The target is an acetyltransferase from a Hyphomicrobiaceae bacterium.

Target sequence: MPDRPGRNGKVPIPILILGNTSFSEEIADLVSETPEFCVVGFVENLDRQRCESEFLGKPIHWVDTIPELVSSCRFLCGIGTTRRKSYIAQVTSLGAQFATLIHPTSHRSATSTIDAGSILSVNSVLAAHAHVGEHVIINRSVTVGHHTHIGSYTTIGPGVNLAGRCKIGECSYIGIGATIVDGISIGSHTVIGAGSVVVADVPDNVCVVGVPARIVKTGIDGK

Starting minibinder: SILKIIKRAANLIMFRIDRIMEENFDFDSDDNDDFSDDERDALDKLYVAARKLLEKVEKLEEAS

The predicted pose of the binder on its target:
Amino acid sequence: MPDRPGRNGKVPIPILILGNTSFSEEIADLVSETPEFCVVGFVENLDRQRCESEFLGKPIHWVDTIPELVSSCRFLCGIGTTRRKSYIAQVTSLGAQFATLIHPTSHRSATSTIDAGSILSVNSVLAAHAHVGEHVIINRSVTVGHHTHIGSYTTIGPGVNLAGRCKIGECSYIGIGATIVDGISIGSHTVIGAGSVVVADVPDNVCVVGVPARIVKTGIDGK
Amino acid sequence: SILKIIKRAANLIMFRIDRIMEENFDFDSDDNDDFSDDERDALDKLYVAARKLLEKVEKLEEAS
């Protein structure tokens, strides 16, 4: 697999995926649809015995072995929770460098940016002057409106529509099918429930649900 | 040192809680895990407490 040419005739960059769960499998599948990357293995940091088995026919590497691999592999995080930040920090301290995963069916305006470790999935859109931080997960069929900023480690669920000029904090979770109207600020470490329609600013560390969205819980730290 | 012990414990708690939540994570569903709302709330509160403790330990290390 590593010697198979990609879309532009280059050998694909080997990818190690943090995690070995069902979301890690979704990320591996997404990588398989890109010409520039190929999955060569997974990383485990808690239960060393998992490294005695394969996942999706690939080795699972124990986290302490990462320094031997960082010169030849790039990394992606296959953990969907907004709390993945600590694991990413752990492997970064060992020398890991993260890829940016852009699915070929997605659209990015030339004036948009998306930072390292982030994932832009199937049929998703970054409009003009949209800016996406590090390690953001943008799942399938998401629209990110013009001049909208998404903070690092945030997870955007499938089918979310972010209108223009929104600001989303770091480590926040926006559930499947939510709609955020234009000009809204959503805080950090905050959860927007599935299918919610957000028409007013949402503070840090809360969970909102419904149409229109209302606070149902406070004092939380993402999802 | 005691600070090193506390930091190691806080990190372990955070990683274990995230592993539990990740193993039950699904974008397509609100509640597809086996936890009650009370159990999920307790895990969230424990995670927040561990993170705050880690931040405090790191500040004490910087002050020394």
């Amino acid at each position: 697999m590593p010697d198979r040419p990609g879309r532009n005739g280059k050998v694909p960059i080997p990818i190690l995926i943090l995690g070995n769960t069902s979301f890690s499998e979704e990320i591996a599948d997404l990588v398989s649809e890109t010409p520039e990357f190929c999955v060569v293995g997974f990383v485990e940091n808690l239960d060393r015995q998992r490294c005695e088995s394969e996942f999706l026919g690939k080795p699972i590497h124990w986290v302490d072995t990462i320094p031997e691999l960082v010169s030849s592999c790039r990394f992606l995080c296959g953990i969907g929770t907004t709390r993945r930040k600590s694991y990413i920090a752990q492997v970064t301290s060992l020398g890991a460098q993260f890829a940016t995963l852009i699915h070929p069916t997605s659209h990015r305006s030339a004036t948009s940016t998306i930072d390292a470790g982030s994932i832009l999935s199937v049929n998703s859109v970054l409009a003009a002057h949209a800016h996406v931080g590090e390690h953001v997960i943008i799942n399938r069929s998401v629209t990110v409106g013009h001049h909208t900023h998404i903070g690092s480690y945030t997870t955007i669920g499938p089918g979310v529509n972010l209108a223009g000029r929104c600001k989303i904090g770091e480590c926040s979770y926006i559930g499947i099918g939510a709609t955020i109207v234009d000009g809204i600020s959503i805080g950090s470490h905050t959860v927007i429930g599935a299918g919610s329609v957000v028409v007013a600013d949402v503070p840090d560390n809360v969970c909102v649900v419904g149409v229109p969205a209302r606070i149902v819980k406070t004092g939380i730290d993402g999802k | 040192s005691i600070l090193k012990i506390i930091k190691r414990a806080a990190n372990l708690i955070m990683f274990r809680i995230d592993r539990i939540m990740e193993e039950n994570f699904d974008f397509d569903s609100d509640d597809n895990d086996d936890f009650s709302d009370d159990e999920r709330d307790a895990l969230d509160k424990l995670y927040v407490a561990a993170r705050k403790l880690l931040e405090k330990v790191e500040k004490l290390e910087e002050a020394s």

All structures and outcomes here are computed rather than measured, with each effect judged by comparing predicted interfaces.

With binder Phe15 to Thr and Glu22 to Thr, both in the first helix, predicted binding comes out far weaker than for the parent, here the starting design. In the parent, Phe15 rests against target Leu46, Ser86, Tyr87 and Gln90, while Glu22 hydrogen-bonds to target Thr21 and the backbone of Gly80 and Thr81. Threonine may be too short for either job, but the variant cannot be placed reliably, so its contacts are unknown.

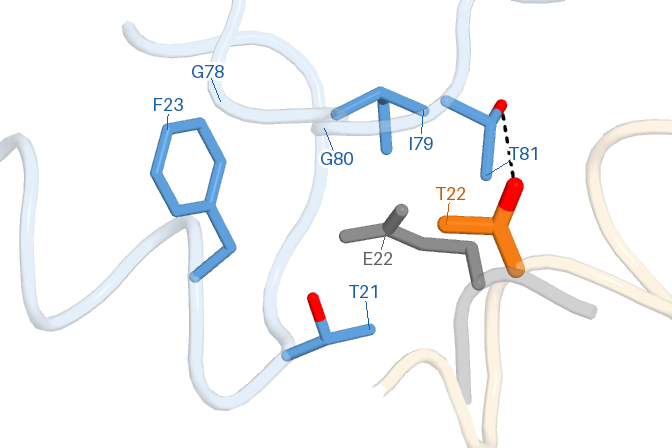
Binder Glu22 to Thr near target Thr21, Gly80 and Thr81, with the old side chain gray, the new one orange and target residues blue. Each close-up shows one of several predicted models, with close polar atoms joined by dashes; the text follows the consensus of the predictions, so the two can differ.

When Phe15 to Ser, Arg16 to Asp and Asp41 to Gln are applied to the binder, its hold on the target is expected to weaken greatly. Again no dependable pose emerges. Besides removing the ring at 15, the replacements take away the charges that paired binder Arg16 with target Asp47 and binder Asp41 with target Lys217. Any of these losses could contribute.

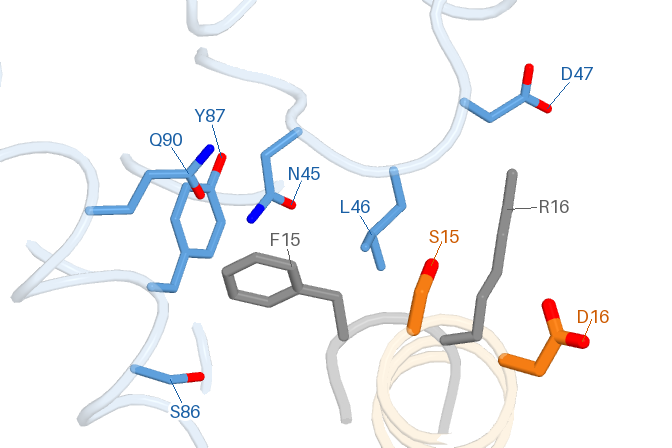
Binder Phe15 to Ser and Arg16 to Asp, with target Leu46, Asp47 and Tyr87.

Swap in Asp18 to Gln and Arg19 to His, and the design ends up with about the parent's predicted affinity. Binder Gln18 leaves target Thr81 and Arg83 for Ile79. Binder His19 still touches target Leu46 but loses the salt bridges to Glu44 and Asp47. Relief from the like charge of target Arg50 may compensate. The parent is retained.

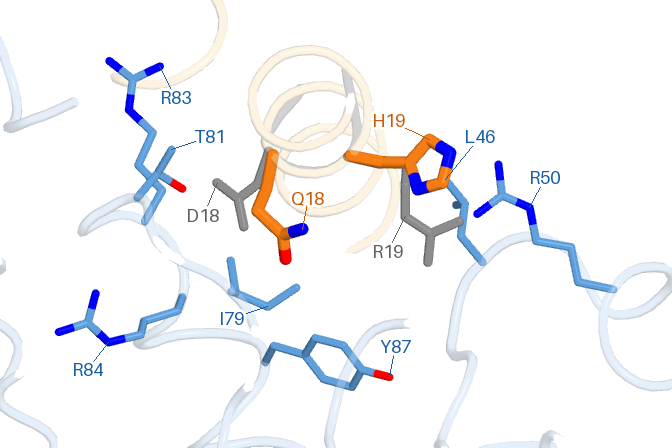
Binder Arg19 to His and Asp18 to Gln, with target Leu46, Arg50 and Ile79.

For the variant combining Met21 to Phe, Glu23 to Gln and Asp30 to Asn, the computed verdict is neutral, and the parent stays. Binder residue 21 only grazes the target with either side chain. Gln23 gives up a salt bridge to target Arg50, and Asn30, in the loop between the binder's helices, leaves target Ala194. Those contacts appear dispensable in this combination.

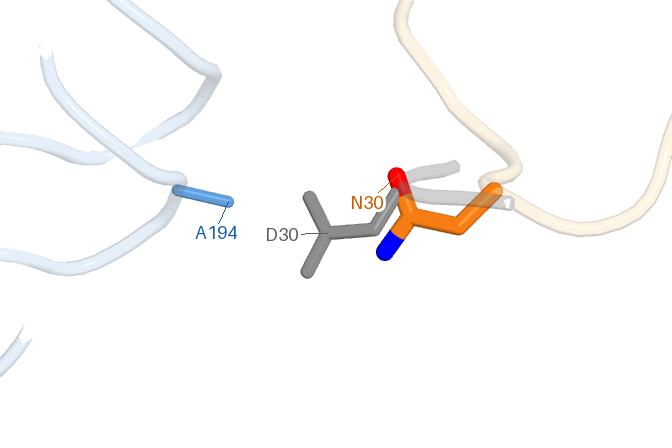
Binder Asp30 to Asn beside target Ala194.

Seemingly, the Asp18 to Thr, Asp44 to Ala variant has much the same modelled affinity as the parent, which is kept. Binder Thr18 stays against target Arg83 but drops the hydrogen bond to Thr81. Ala44, in the second helix, loses salt bridges to target Arg83 and Lys217. A new pairing of binder Asp31 with target Lys223 may offset some of the cost.

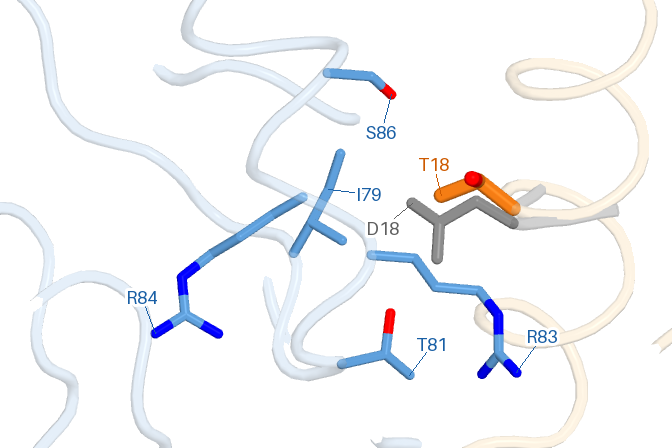
Binder Asp18 to Thr near target Thr81 and Arg83.

If Asn11 to Leu, Ser29 to Asp and Val48 to Ile are tested together, the prediction puts them ahead of the parent. Binder positions 11 and 29 make no lasting contact before or after. Val48 only brushed the target, whereas Ile48, larger by one carbon, settles against target Ile220 and Asp221. That closer fit is a plausible cause, though it is not isolated. All three replacements pass into the new parent.

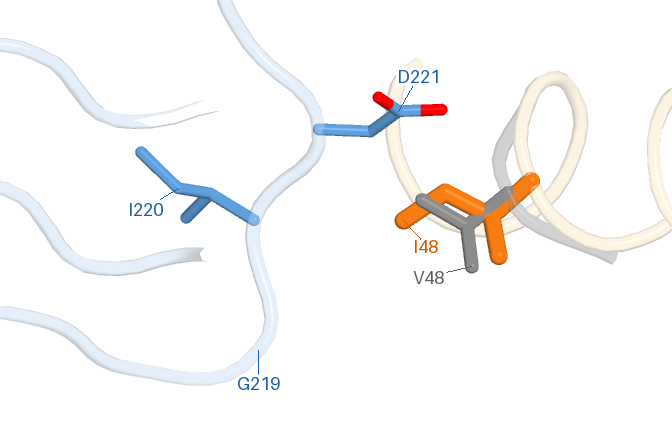
Binder Val48 to Ile with target Gly219, Ile220 and Asp221.

With Phe15 to Tyr and Phe25 to Gln, computed binding comes out weaker than for this parent. Binder Tyr15 gains a hydrogen bond to target Gln90 but loses touch with Tyr87. In the loop, Gln25 only skims target Tyr173, where phenylalanine had packed. An added hydrogen bond need not repay lost packing.

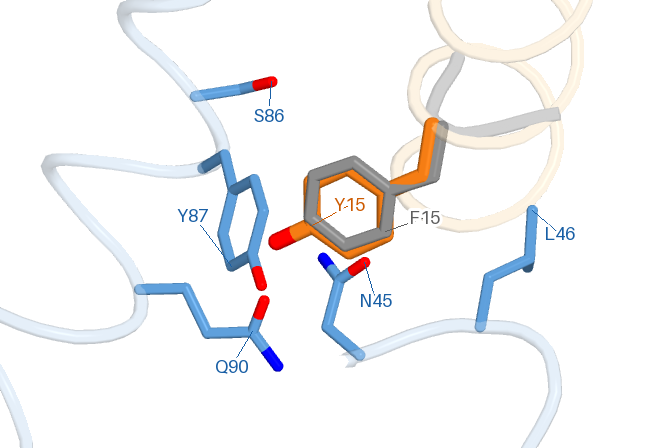
Binder Phe15 to Tyr among target Ser86, Tyr87 and Gln90.

When Arg19 to Lys, Phe25 to Trp and Ile48 to Leu are applied, binding is predicted to weaken sharply. In the parent, these positions meet target Glu44, Tyr173 and Ile220, respectively, among others. Each replacement keeps its chemical class but changes shape, so three separate patches may be disturbed at once. The variant's placement is too uncertain to confirm this.

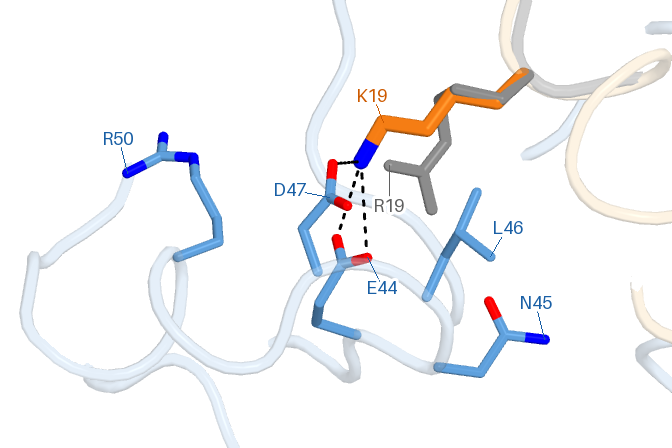
Binder Arg19 to Lys near target Glu44, Leu46 and Arg50.

Swap in Arg16 to Ser, Arg19 to Lys and Phe27 to Tyr, and the result is a much weaker predicted binder. The short Ser16 nearly loses target Leu46. However, Lys19 keeps the salt bridge to target Glu44, and Tyr27 lies against target Phe23, Thr155 and Tyr173 as phenylalanine did. The contacts do not explain so large a drop.

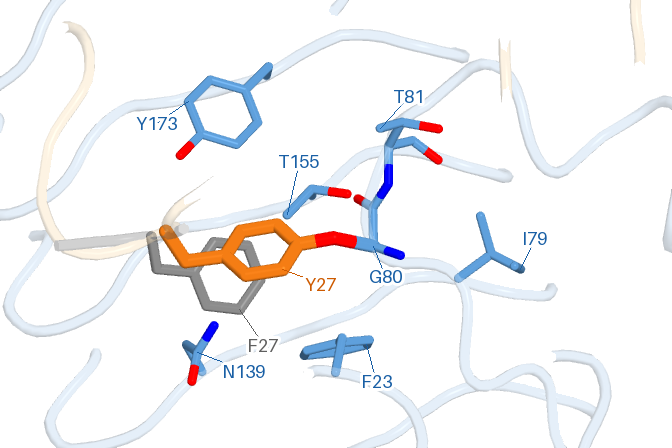
Binder Phe27 to Tyr with target Phe23, Thr155 and Tyr173.

The next variant carries Asp18 to Asn, Asp41 to Gln and Tyr47 to Asp, and the modelled verdict is destabilizing for binding. Binder Asn18 shifts its hydrogen bonding from target Thr81 to Arg83 and Ser86. Binder residue 47 trades packing against target Arg83 for a salt bridge, while binder Asp44 loses its own bridge to that arginine. Since Gln41 also lets go of target Lys217, the new charge pair probably buys little.

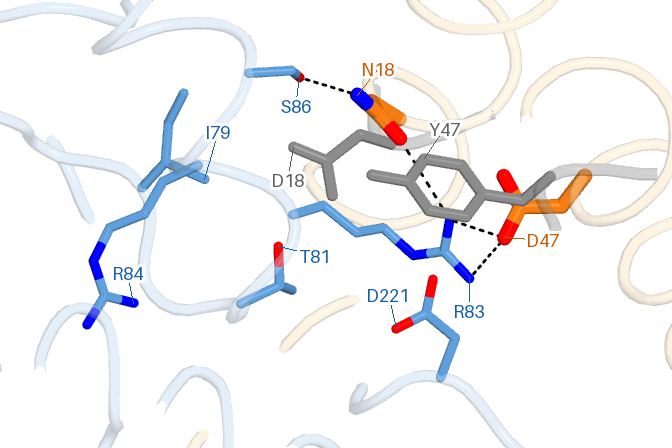
Binder Asp18 to Asn and Tyr47 to Asp around target Arg83, Ser86 and Asp221.

The predicted affinity of the Asp28 to Gly, Asp31 to Gly variant is higher than the parent's. Binder residue 28 exchanges its salt bridge with target Arg140 for a backbone hydrogen bond, and residue 31 has no steady partner in either form. Glycine permits backbone angles that other residues resist, so the loop may settle more comfortably. Thinning its crowded negative charges may also help. This variant becomes the parent.

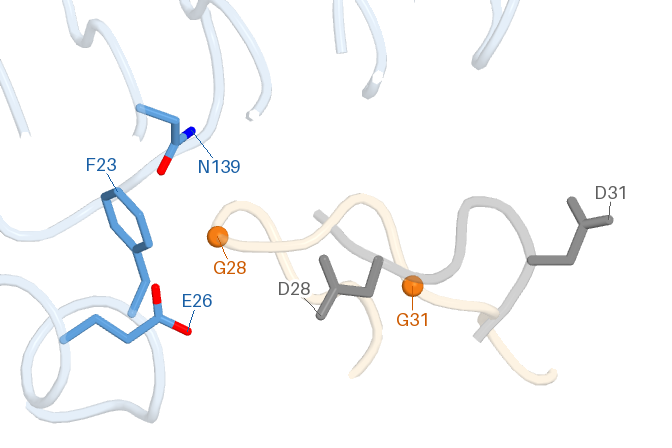
Binder Asp28 to Gly and Asp31 to Gly near target Phe23, Glu26 and Asn139, with the old binder laid onto the new pose.

If Arg16 to Tyr, Glu22 to Met and Asp44 to Gln are tested, they are expected to fall far behind the parent. No trustworthy pose results. Chemically, methionine cannot reproduce the carboxylate's hydrogen bonds to the backbone of target Gly80 and Thr81, and the other replacements remove charges that paired with target Asp47, Arg83 and Lys217. Removing Asp44 was tolerated in an earlier combination, which makes it a less likely cause.

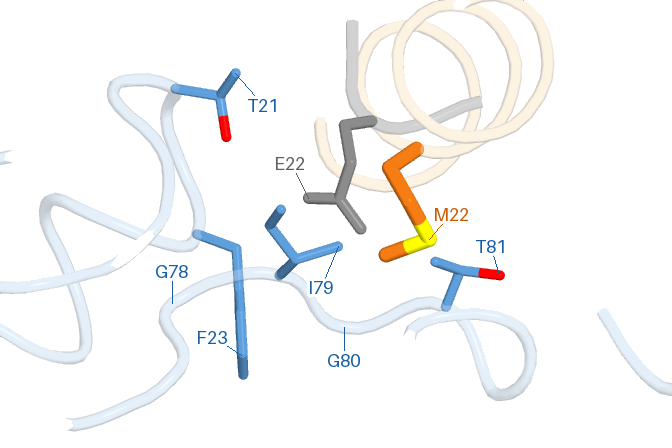
Binder Glu22 to Met near target Thr21, Gly80 and Thr81, with the variant laid onto the parent's pose.

Swap in Leu11 to Val and Tyr47 to Ile, and the binder ends up far weaker in the prediction. Residue 11 loses only a marginal touch on target Ser86. Ile47 keeps target Arg83 but no longer reaches Asp221, and the binder shifts position. The long, flat tyrosine may steady the pose by spanning both.

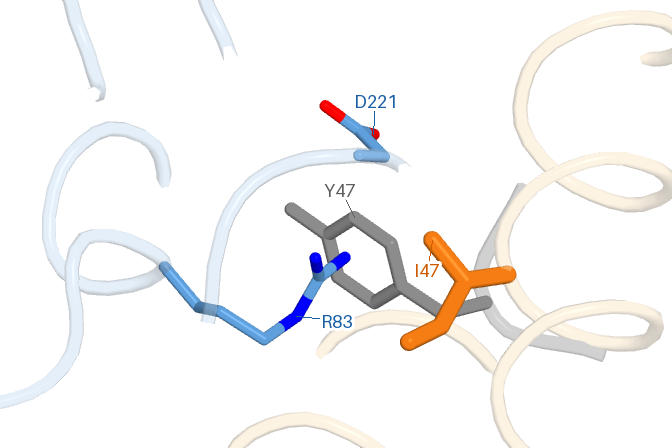
Binder Tyr47 to Ile with target Arg83 and Asp221.

For Phe15 to Met together with Arg40 to Glu, the computed verdict is weaker binding. The flexible Met15 keeps target Ser86 and Gln90 and exchanges Tyr87 for Leu46. Binder position 40 has no stable target contact with either charge, while binder Asp30 loses its hold on target Tyr173. The contacts do not settle which replacement is responsible.

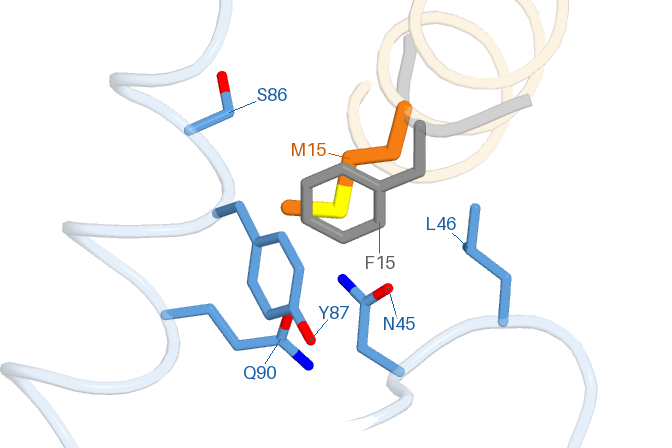
Binder Phe15 to Met among target Leu46, Ser86, Tyr87 and Gln90.

With Glu23 to Asp, Asp26 to Thr and Asp41 to Tyr, modelled binding comes out far weaker than for the parent. The shorter Asp23 no longer bridges to target Arg50, and Tyr41 loses target Lys217. Binder Thr26 removes a like charge near target Glu26, without rescuing the variant. The Arg50 bridge was lost earlier at no net cost, so its absence alone is an unlikely explanation.

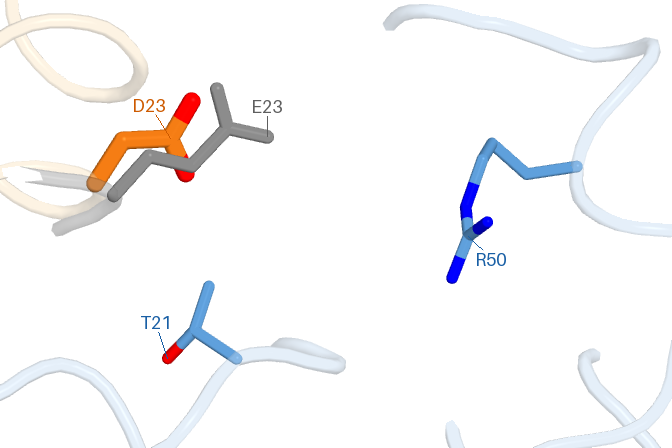
Binder Glu23 to Asp near target Thr21 and Arg50.

When Asp26 to Arg, Asp30 to Met and Ile48 to Asn are applied, the interaction is predicted to weaken greatly. Binder Asp30 had hydrogen-bonded to target Tyr173 and the backbone of Ile176, whereas methionine lies against target Cys207. The polar Asn48 gives up the packing against target Ile220, and the pose moves. Disturbing the loop and second helix together may account for the loss.

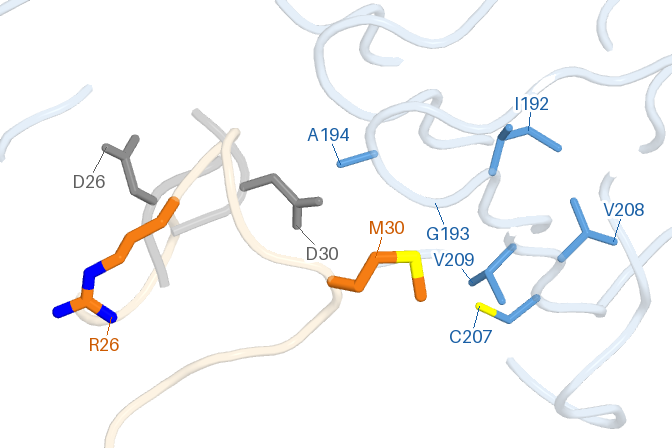
Binder Asp30 to Met and Asp26 to Arg, with target Ala194 and Cys207 and the old binder laid onto the new pose.

Swap in Phe15 to Met, Phe25 to Thr and Arg51 to Lys, and the design ends up a stronger predicted binder, becoming the parent. Met15 again meets target Leu46, Ser86 and Gln90. Thr25 leaves target Tyr173 and only grazes Lys223, while Lys51 keeps the salt bridge to target Asp221 without arginine's packing. These contacts do not readily explain the gain. Met15 also appeared in a weaker variant, so the accompanying replacements evidently matter.

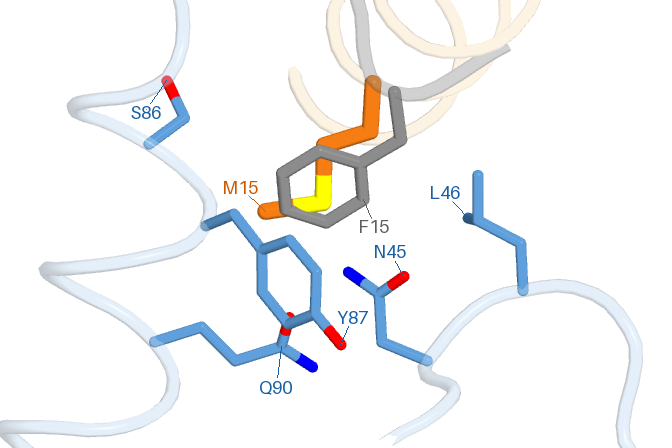
Binder Phe15 to Met beside target Leu46, Ser86 and Gln90.

For Arg8 to Lys, Met21 to Leu and Phe35 to Leu, the predicted verdict is destabilizing for binding. Binder positions 8 and 35 make no steady target contact, and 21 stays at the fringe of target Arg83. Contacts disappear elsewhere, including binder Arg19 with target Asp47 and binder Tyr47 with target Asp221, which suggests an indirect effect through the binder's own shape.

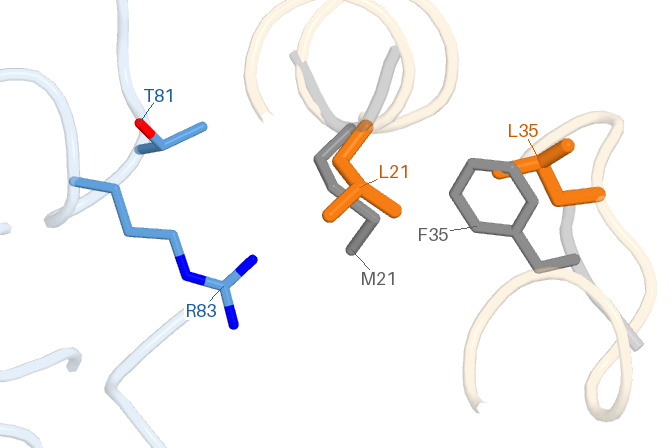
Binder Met21 to Leu and Phe35 to Leu, with target Thr81 and Arg83.

The best design overall therefore carries Asn11 to Leu, Phe15 to Met, Phe25 to Thr, Asp28 to Gly, Ser29 to Asp, Asp31 to Gly, Val48 to Ile and Arg51 to Lys. Its interface is confidently modelled, and its predicted binding is far better than that of the start.

Final sequence: SILKIIKRAALLIMMRIDRIMEENTDFGDDGNDDFSDDERDALDKLYIAAKKLLEKVEKLEEAS

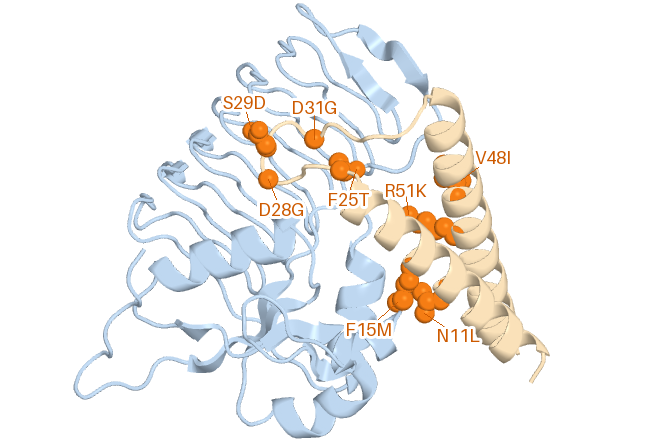
The whole final complex, with the target pale blue, the binder pale orange and side chains that differ from the start as orange spheres.

On the binder's first helix, the predictions favor a sizeable nonpolar side chain at 15, Met or Phe, against target Ser86 and Gln90, and a glutamate at 22 that reaches the backbone of target Gly80 and Thr81. Arginines at 16 and 19 complement target Glu44 and Asp47, although His19 was tolerated in one combination.

In the loop, they favor Phe27 against target Phe23 and Tyr173, with glycines at 28 and 31 whose backbones bond to target Arg140 and Lys223. Binder Asp29 supplies the salt bridge to that arginine in the final design, and position 25 need not be aromatic. On the second helix, they favor acids at 41 and 44 facing target Lys217 and Arg83, then Tyr47, Ile48 and a positive charge at 51 gathered around target Asp221.

The predictions argue against small polar residues at binder position 15, lysine at 19, and replacing Glu22, Asp41, Tyr47 or Ile48. Each of these warnings rests on replacements made in groups, so none is established for a single residue.